Designing a minibinder against an IS200/IS605 family transposase

The binder covers a set of largely nonpolar strands on its target, an IS200/IS605 family transposase from Pseudomonadota, along with a neighboring helix and loops rich in arginine. The binder has 70 residues. It lays its second helix across this surface and pairs a strand with one of the target's own.

Target sequence: MKLQSGSHSVFNLKVHLVFVVAYRRKAISARILSDLHHWFSEACLYSGVELIEFSGESDHVHLLVGMKPSVRLSDLVRTLKSYSSSKIRLNHWVEIRKKLWGTRFWSRSYCAISVGDGATTEIIKRYIQQQDKPR

Starting binder: MEEIIEKALEKGDPESLIKIAIIVLRALAKNDEDPVIFLNAKPLGKKNSKKAKKTRKKTLKAMLKILKAN

In silico complex, binder last:
């Protein structure tokens, strides 16, 4: 890889992440989804990661992130889940306590789909934009 | 279900992979299991290699095991 001086940086890994609400509960409202967009943007910025696209439905979310190879994906996922879960509890507890089974907001599993080129990236962005958002 | 997942893995396009990933993730969420699902979207116009075929078979087996257990 050719190094460049100055303010240039290279992101060469794009990953589509999917998180599902624990026990497949339909806990994500329109207001929660909007707040999640904000909180995931904050967590990505803190982690040195670009949040390229975000949306979701009542039981899951999609994130398309851009990151340098030095970022460990599992650490990023832990940060994203823990920060967003904490913020949801702080700001939406009355709503979500009725919908959740158990104490966790997110399922422990996740999916990561690596994206290798620009055409594939645009297809994934379009897919994310077309999600059937909750009310 | 096996044929749907196998065809999606063979195509390797991002939309097909996302759809089967959601099916598997929803099954995992019912039992609060830990597995991480990693998939590589195939670049447009790329031909499947012997290495990719071996990886695809392993992925199919793992996904079916998850679905059968749930």
């Amino acid at each position: 890889m050719k190094l460049q001086s100055g303010s240039h940086s290279v992101f060469n890994l794009k990953v589509h992440l999917v998180f599902v609400v624990a026990y497949r509960r339909k806990a994500i409202s329109a207001r929660i989804l909007s707040d999640l967009h904000h909180w995931f943007s904050e967590a990505c910025l803190y982690s040195g990661v670009e949040l390229i696209e975000f949306s979701g439905e009542s039981d899951h979310v999609h994130l398309l992130v851009g990151m340098k190879p030095s970022v460990r994906l599992s650490d990023l996922v832990r940060t994203l889940k823990s920060y967003s879960s904490s913020k949801i509890r702080l700001n939406h507890w009355v709503e979500i306590r009725k919908k959740l089974w158990g104490t966790r907001f997110w399922s422990r599993s996740y999916c990561a789909i690596s994206v290798g080129d620009g055409a594939t990236t645009e297809i994934i962005k379009r897919y994310i934009q077309q999600q059937d958002k909750p009310r | 279900m096996e044929e749907i997942i196998e065809k999606a893995l063979e195509k390797g396009d991002p939309e097909s992979l996302i759809k089967i990933a959601i099916i598997v993730l929803r099954a995992l969420a019912k039992n609060d299991e830990d597995p991480v699902i990693f998939l590589n979207a195939k670049p447009l116009g790329k031909k499947n290699s012997k290495k990719a075929k071996k990886t695809r078979k392993k992925t199919l087996k793992a996904m079916l095991k998850i679905l059968k257990a749930n």

All structures and binding effects here are computed, not measured. Each candidate is made by editing the best design so far, called the incumbent, and is compared with it.

1. The edit is Asn40→Asp, in the loop after the binder's strand, where Asn40 hydrogen-bonds to target Ser114. What does it do to predicted binding? Nothing notable, and the starting design remains the incumbent. Asp40 keeps the hydrogen bond, while binder Asp32 stops resting against target Arg108. A serine can bond with either an amide or a carboxylate, which may explain the tolerance.

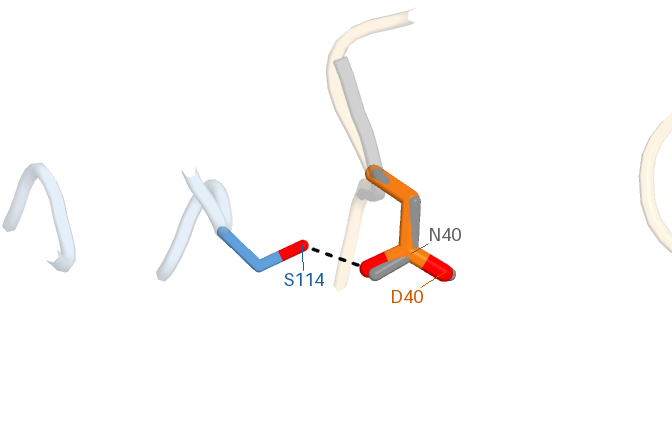
Asn40→Asp beside target Ser114, with the old side chain gray, the new one orange and target residues blue, as in all close-ups. Here and below, any dashes link polar atoms that lie close in one sampled model; a bond that most other predictions lack is treated as absent in the text.

2. Glu33→Trp alters the loop between the binder's second helix and its strand, where Glu33 makes a backbone hydrogen bond with target Ser109. Is this candidate predicted to bind worse than the incumbent? No, they are comparable, and the edit is not kept. Trp33 only grazes target Arg108 and Ser109, and the backbone bond drops out. The large ring apparently finds little surface to bury.

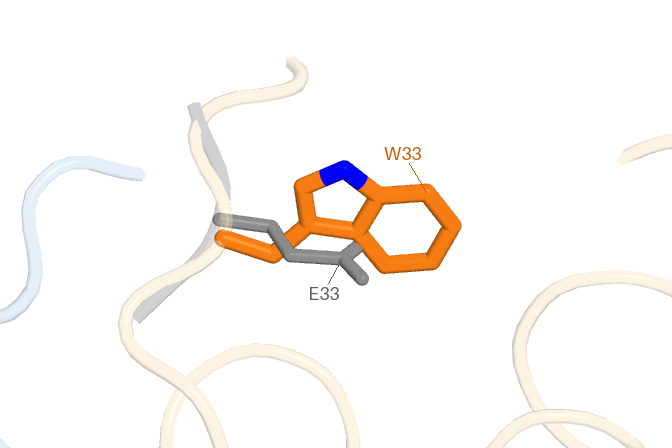
Glu33→Trp, with no target residue near enough to be drawn.

3. Leu17→Val, Ile18→Met and Ile22→Phe come together in the binder's second helix. Leu17 lies against target Ile113, Ile18 against His16, Ile113 and Tyr127, and Ile22 against His62. Is predicted binding better, worse or tied? Worse, so all are discarded. The candidate has no reliable placement on the target. Reshaping this much of the helix face may spoil its fit, but no single edit can be blamed.

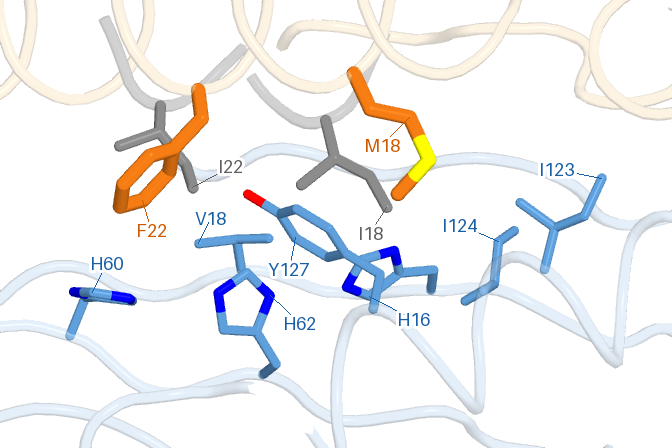
Ile18→Met and Ile22→Phe near target His16, His60, His62 and Tyr127.

4. This candidate combines Leu25→Phe, Ala29→Ile and Phe38→Met. In the binder's second helix, Leu25 nestles among target Val18, Val20, Ser109, Tyr110 and Cys111, and Ala29 shares a backbone hydrogen bond with Tyr23. On the binder's strand, Phe38 covers target Leu73 and Ala112. Is the predicted effect beneficial, detrimental or neutral? Detrimental, and the incumbent stands. The modelled arrangement is uncertain. Bulkier helix residues could crowd the target, though their effect cannot be separated from the strand edit's.

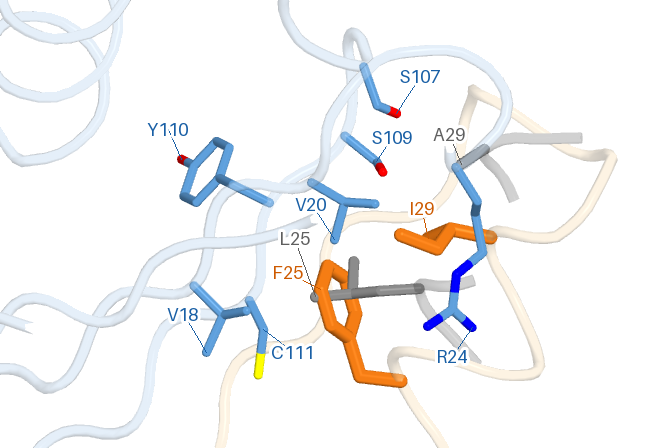
Leu25→Phe and Ala29→Ile near target Val18, Val20, Arg24, Ser109 and Cys111.

5. Lys30→Arg falls at the end of the binder's second helix, where Lys30 holds a positive charge close to target Arg24. What is the verdict on predicted binding? No real change, so lysine stays. Arg30 leaves the same pair of like charges in place, which probably makes the two residues equivalent here.

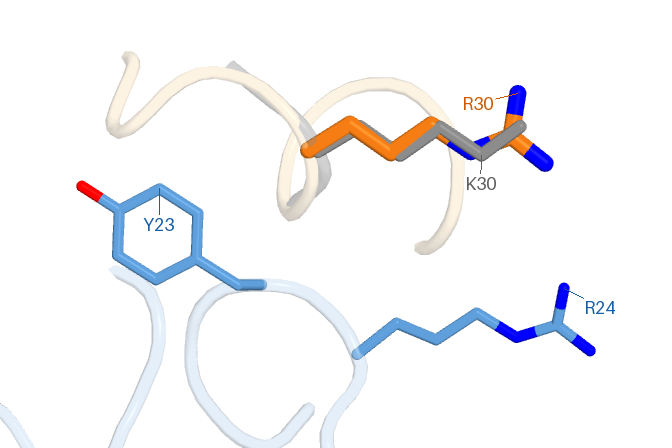
Lys30→Arg beside target Tyr23 and Arg24.

6. The edits are Glu15→Asp, Ala21→Arg and Leu44→Phe. From the binder's second helix, Glu15 leans on target Tyr127 and Ala21 on Cys111, while the binder's loop residue Leu44 just brushes target Asp117 and Ala119. What do they do to predicted binding? They weaken it and are dropped. No dependable complex emerges. A long, charged arginine in an alanine's space is a plausible cause, but it is not tested alone.

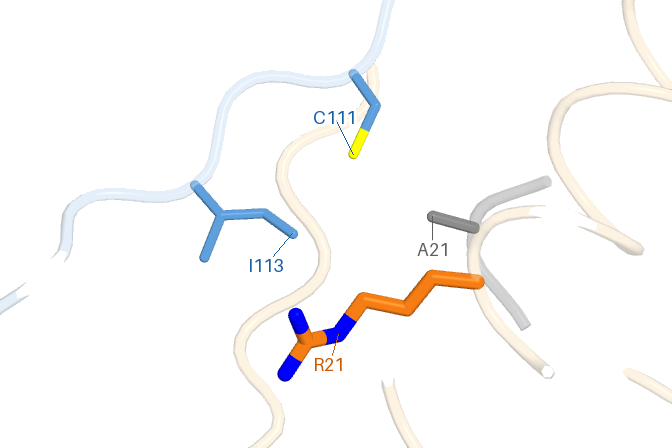
Ala21→Arg near target Cys111 and Ile113.

7. Leu25→Ile changes only the binder helix residue that sits between target Val18, Val20 and the stretch from Ser109 to Cys111. Is this candidate predicted to bind worse than the incumbent? Yes, and leucine stays. Its position on the target becomes unclear. Isoleucine is just as large and nonpolar but branches nearer the backbone, so this site seems to select for shape.

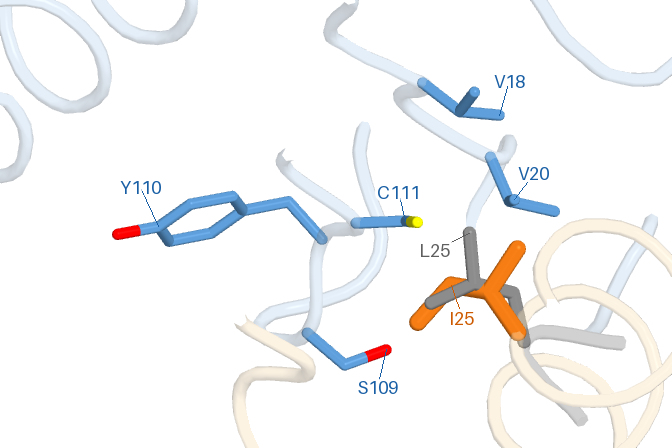
Leu25→Ile among target Val18, Val20, Ser109, Tyr110 and Cys111.

8. Ile22→Asn replaces the binder helix residue that rests on target His62. Is predicted binding better, worse or tied? Worse, and the edit is set aside. There is no trustworthy pose from which to read contacts. Isoleucine probably offers the histidine ring a nonpolar surface that a small polar amide cannot, and asparagine is also less suited to helices.

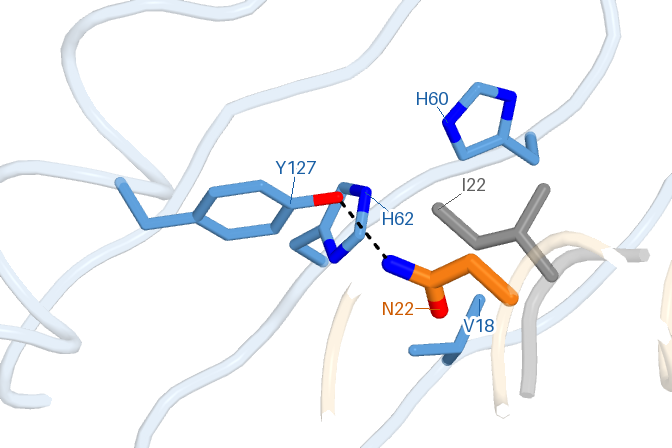
Ile22→Asn near target Val18, His60, His62 and Tyr127.

9. Leu25→Arg returns to the binder position enclosed by target Val18, Val20, Ser109, Tyr110 and Cys111. Is the predicted effect beneficial, detrimental or neutral? Detrimental, so the incumbent is unchanged. The binder finds no convincing seat. Burying a charge beside valines is likely costly, and together with the isoleucine result this suggests a need for both leucine's nonpolar character and its shape.

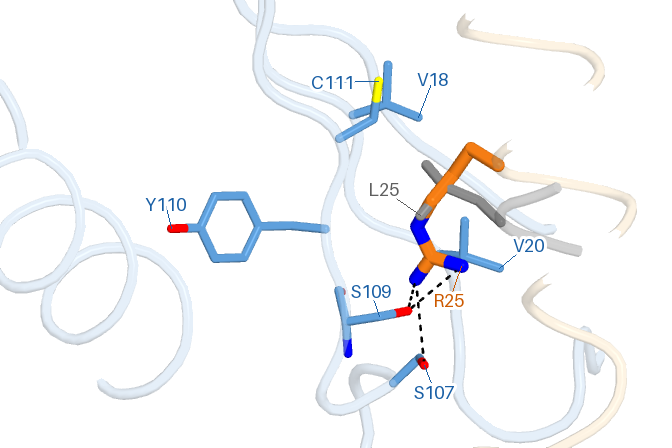
Leu25→Arg among target Val18, Val20, Ser109, Tyr110 and Cys111.

10. Ile18→Lys alters the binder helix residue that meets target His16, Ile113 and Tyr127. What is the verdict on predicted binding? Essentially unchanged, and isoleucine stays. The contacts do rearrange. Lys18 lies against target His62, and binder Pro14 leaves target Thr120, Ile123 and Ile124 for His16. Binder Ala29 now presses on target Tyr23, and binder Phe38 on target Ile124. The new contacts may offset the lost ones.

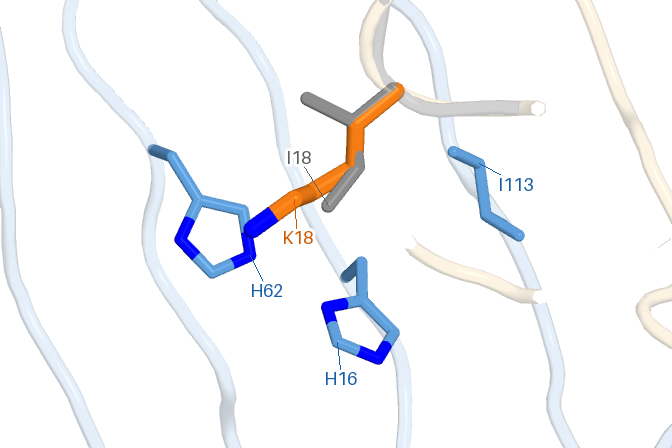
Ile18→Lys with target His16, His62 and Ile113, the old binder laid onto the new pose.

11. Leu17→Ala shortens the binder helix residue that touches target Ile113. What does it do to predicted binding? It weakens it, and the edit is discarded. The complex can no longer be modelled with confidence. Alanine may leave a gap over Ile113, or loosen the binder's own packing beside the interface.

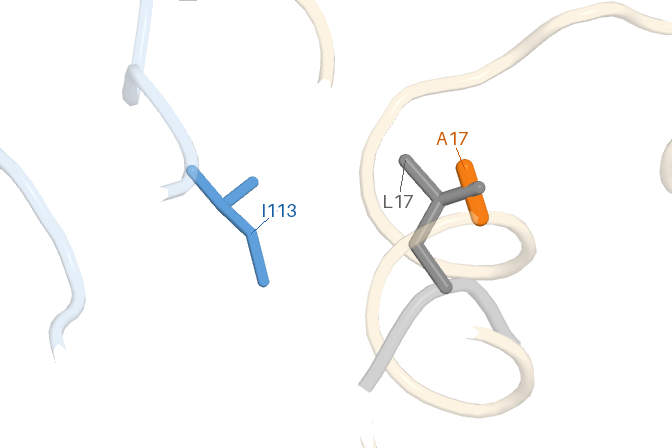
Leu17→Ala beside target Ile113.

12. Lys30→Tyr replaces the positive charge that the binder's second helix holds near target Arg24. Is this candidate predicted to bind worse than the incumbent? No, it is better, and it becomes the incumbent. Tyr30 lies against target Tyr23 and Arg24. Binder Ala29 now nestles against both as well, and binder Pro35 meets target Ser109. In this setting, a neutral ring probably eases repulsion and adds surface in a way that lysine and arginine do not.

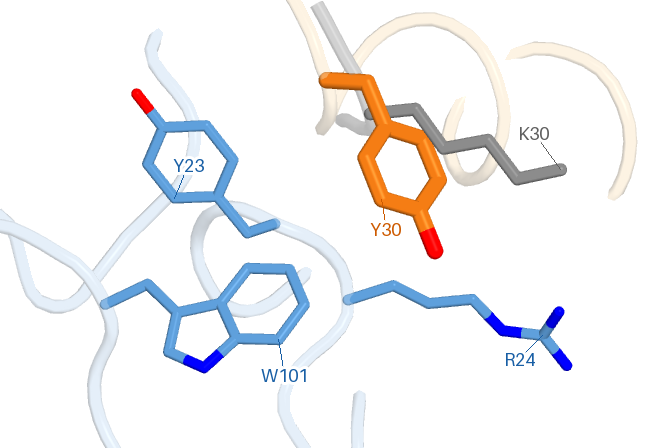
Lys30→Tyr near target Tyr23, Arg24 and Trp101.

13. Pro14→Asp, Phe38→Val and Leu39→Ile are made together. Pro14, in the binder's second helix, sits against target Thr120, Ile123 and Ile124. On the binder's strand, Phe38 covers target Leu73 and Ala112, while Leu39 touches Ile113 and forms backbone hydrogen bonds with Ala112 and Ser114. Is predicted binding better, worse or tied? Far worse, and none is kept. No credible pose remains. A charge facing isoleucines and reduced nonpolar cover from the strand could both contribute.

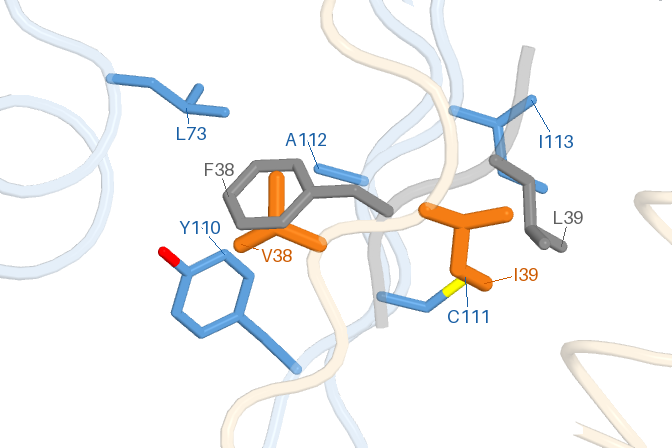
Phe38→Val and Leu39→Ile near target Leu73, Ala112 and Ile113.

14. The edits are Pro35→Lys, Ala41→Pro and Thr59→Asn. Pro35, on the binder's strand, rests on target Ser109. Ala41, in the following loop, makes a backbone hydrogen bond with target Ser114. Thr59, in the binder's third helix, has no consistent target contact. Is the predicted effect beneficial, detrimental or neutral? Strongly beneficial, and all three pass to the new incumbent. Lys35 forms hydrogen bonds involving the backbone with target Ser109 and Tyr110, and binder Glu33 adds one to Ser109. Binder Asp32 settles against target Tyr23. Pro41 trades the Ser114 bond for contact with target Ile113, while Asn59 still has no lasting partner. Replacing Pro35 frees a backbone NH, which plausibly extends the strand pairing, but the credit belongs to the group.

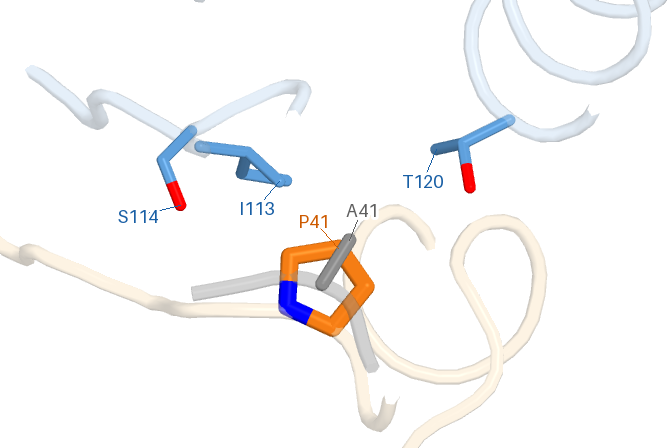
Ala41→Pro near target Ile113, Ser114 and Thr120.

15. Tyr30→Lys restores the binder's original residue, removing the ring that lies against target Tyr23 and Arg24. What is the verdict on predicted binding? Favorable: it is stronger, and this candidate takes over as incumbent. Lys30 only skims target Tyr23 and no longer sits close to the charge of Arg24, while binder Ile22 gains contact with target His60. These contacts do not fully explain the reversal. The preferred residue here seems to depend on the edits made in between.

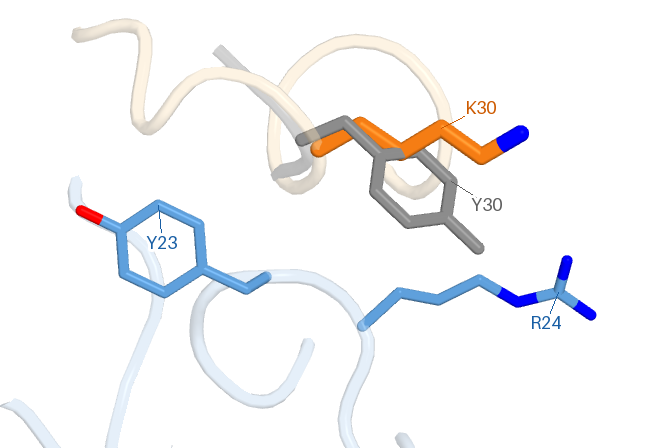
Tyr30→Lys beside target Tyr23 and Arg24.

16. Lys19→Phe changes a residue in the binder's second helix that makes only glancing contact with target Tyr127. What does it do to predicted binding? Nothing notable, so lysine stays. Phe19 makes no sustained contact with the target. The position probably points too far from the interface for the two rings to stack.

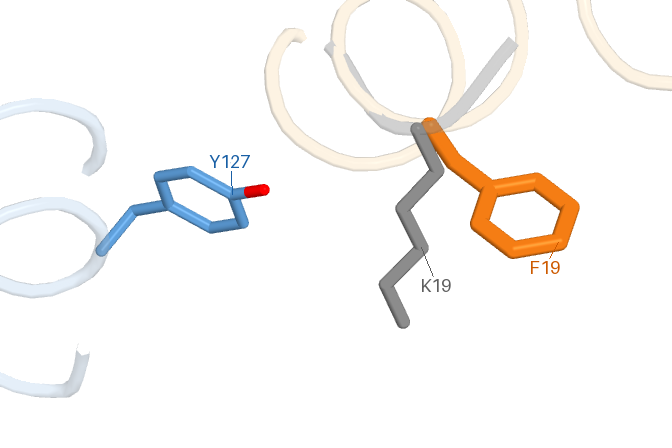
Lys19→Phe near target Tyr127.

17. Phe38→Tyr adds a hydroxyl to the binder strand residue covering target Leu73 and Ala112. Is this candidate predicted to bind worse than the incumbent? No, they are comparable, and phenylalanine stays. Tyr38 keeps the contact with Ala112 but loses Leu73. The shared aromatic ring seems sufficient, with the hydroxyl adding no evident benefit.

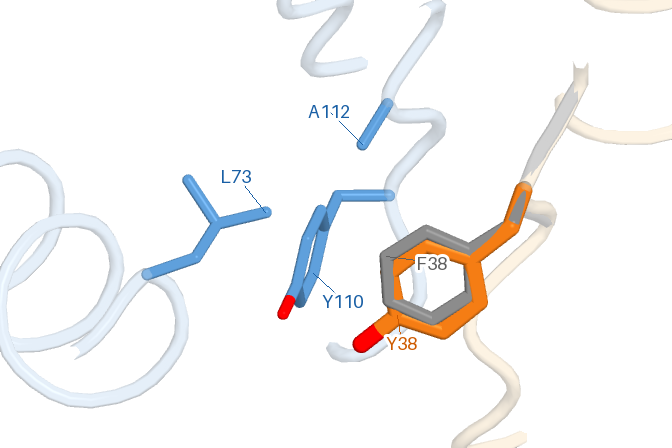
Phe38→Tyr near target Leu73, Tyr110 and Ala112.

The best design overall is candidate 15, which has a confidently modelled interface and is predicted to bind far better than the start. With position 30 back to lysine, it differs only by Pro35→Lys, Ala41→Pro and Thr59→Asn.

Final binder: MEEIIEKALEKGDPESLIKIAIIVLRALAKNDEDKVIFLNPKPLGKKNSKKAKKTRKKNLKAMLKILKAN

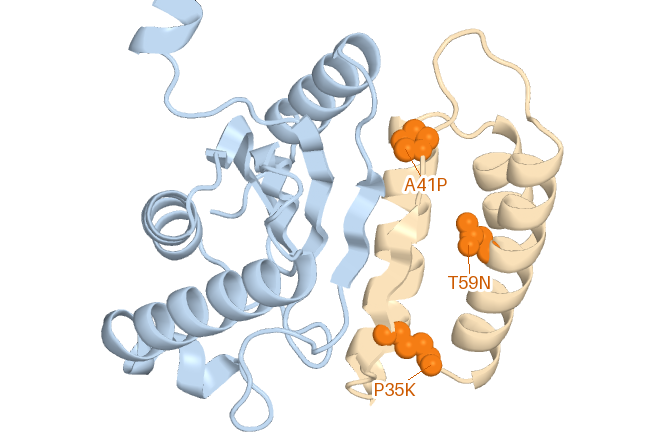
The whole final complex, with the target pale blue, the binder pale orange and the side chains that differ from the start as orange spheres.

For this target, the predictions favor a nonpolar helix face beside a well-paired strand. On the binder's helix, they favor leucine at 25 over target Val18 and Val20, isoleucine at 22 against His60 and His62, and leucine at 17, although that residue makes no steady target contact in the final model. Binder Pro14 against the target's helix and the small Ala21 against target Cys111 are worth retaining, though neither is edited alone.

The favored binder strand pairs with target Tyr110, Ala112 and Ser114 through the backbones of Lys35, Ile37 and Leu39, carries an aromatic ring at 38, and is followed by Pro41. Nearby in the models, binder Arg26 forms a salt bridge with target Asp59, and binder Asp32 with target Arg104 and Arg108.

Binder positions 18, 19, 33 and 40 tolerate the single edits tried, without predicted gain, and position 30 needs rechecking whenever the design changes around it. The predictions argue against charge or branching near the backbone at 25, a small polar residue at 22, and trimming 17 to alanine.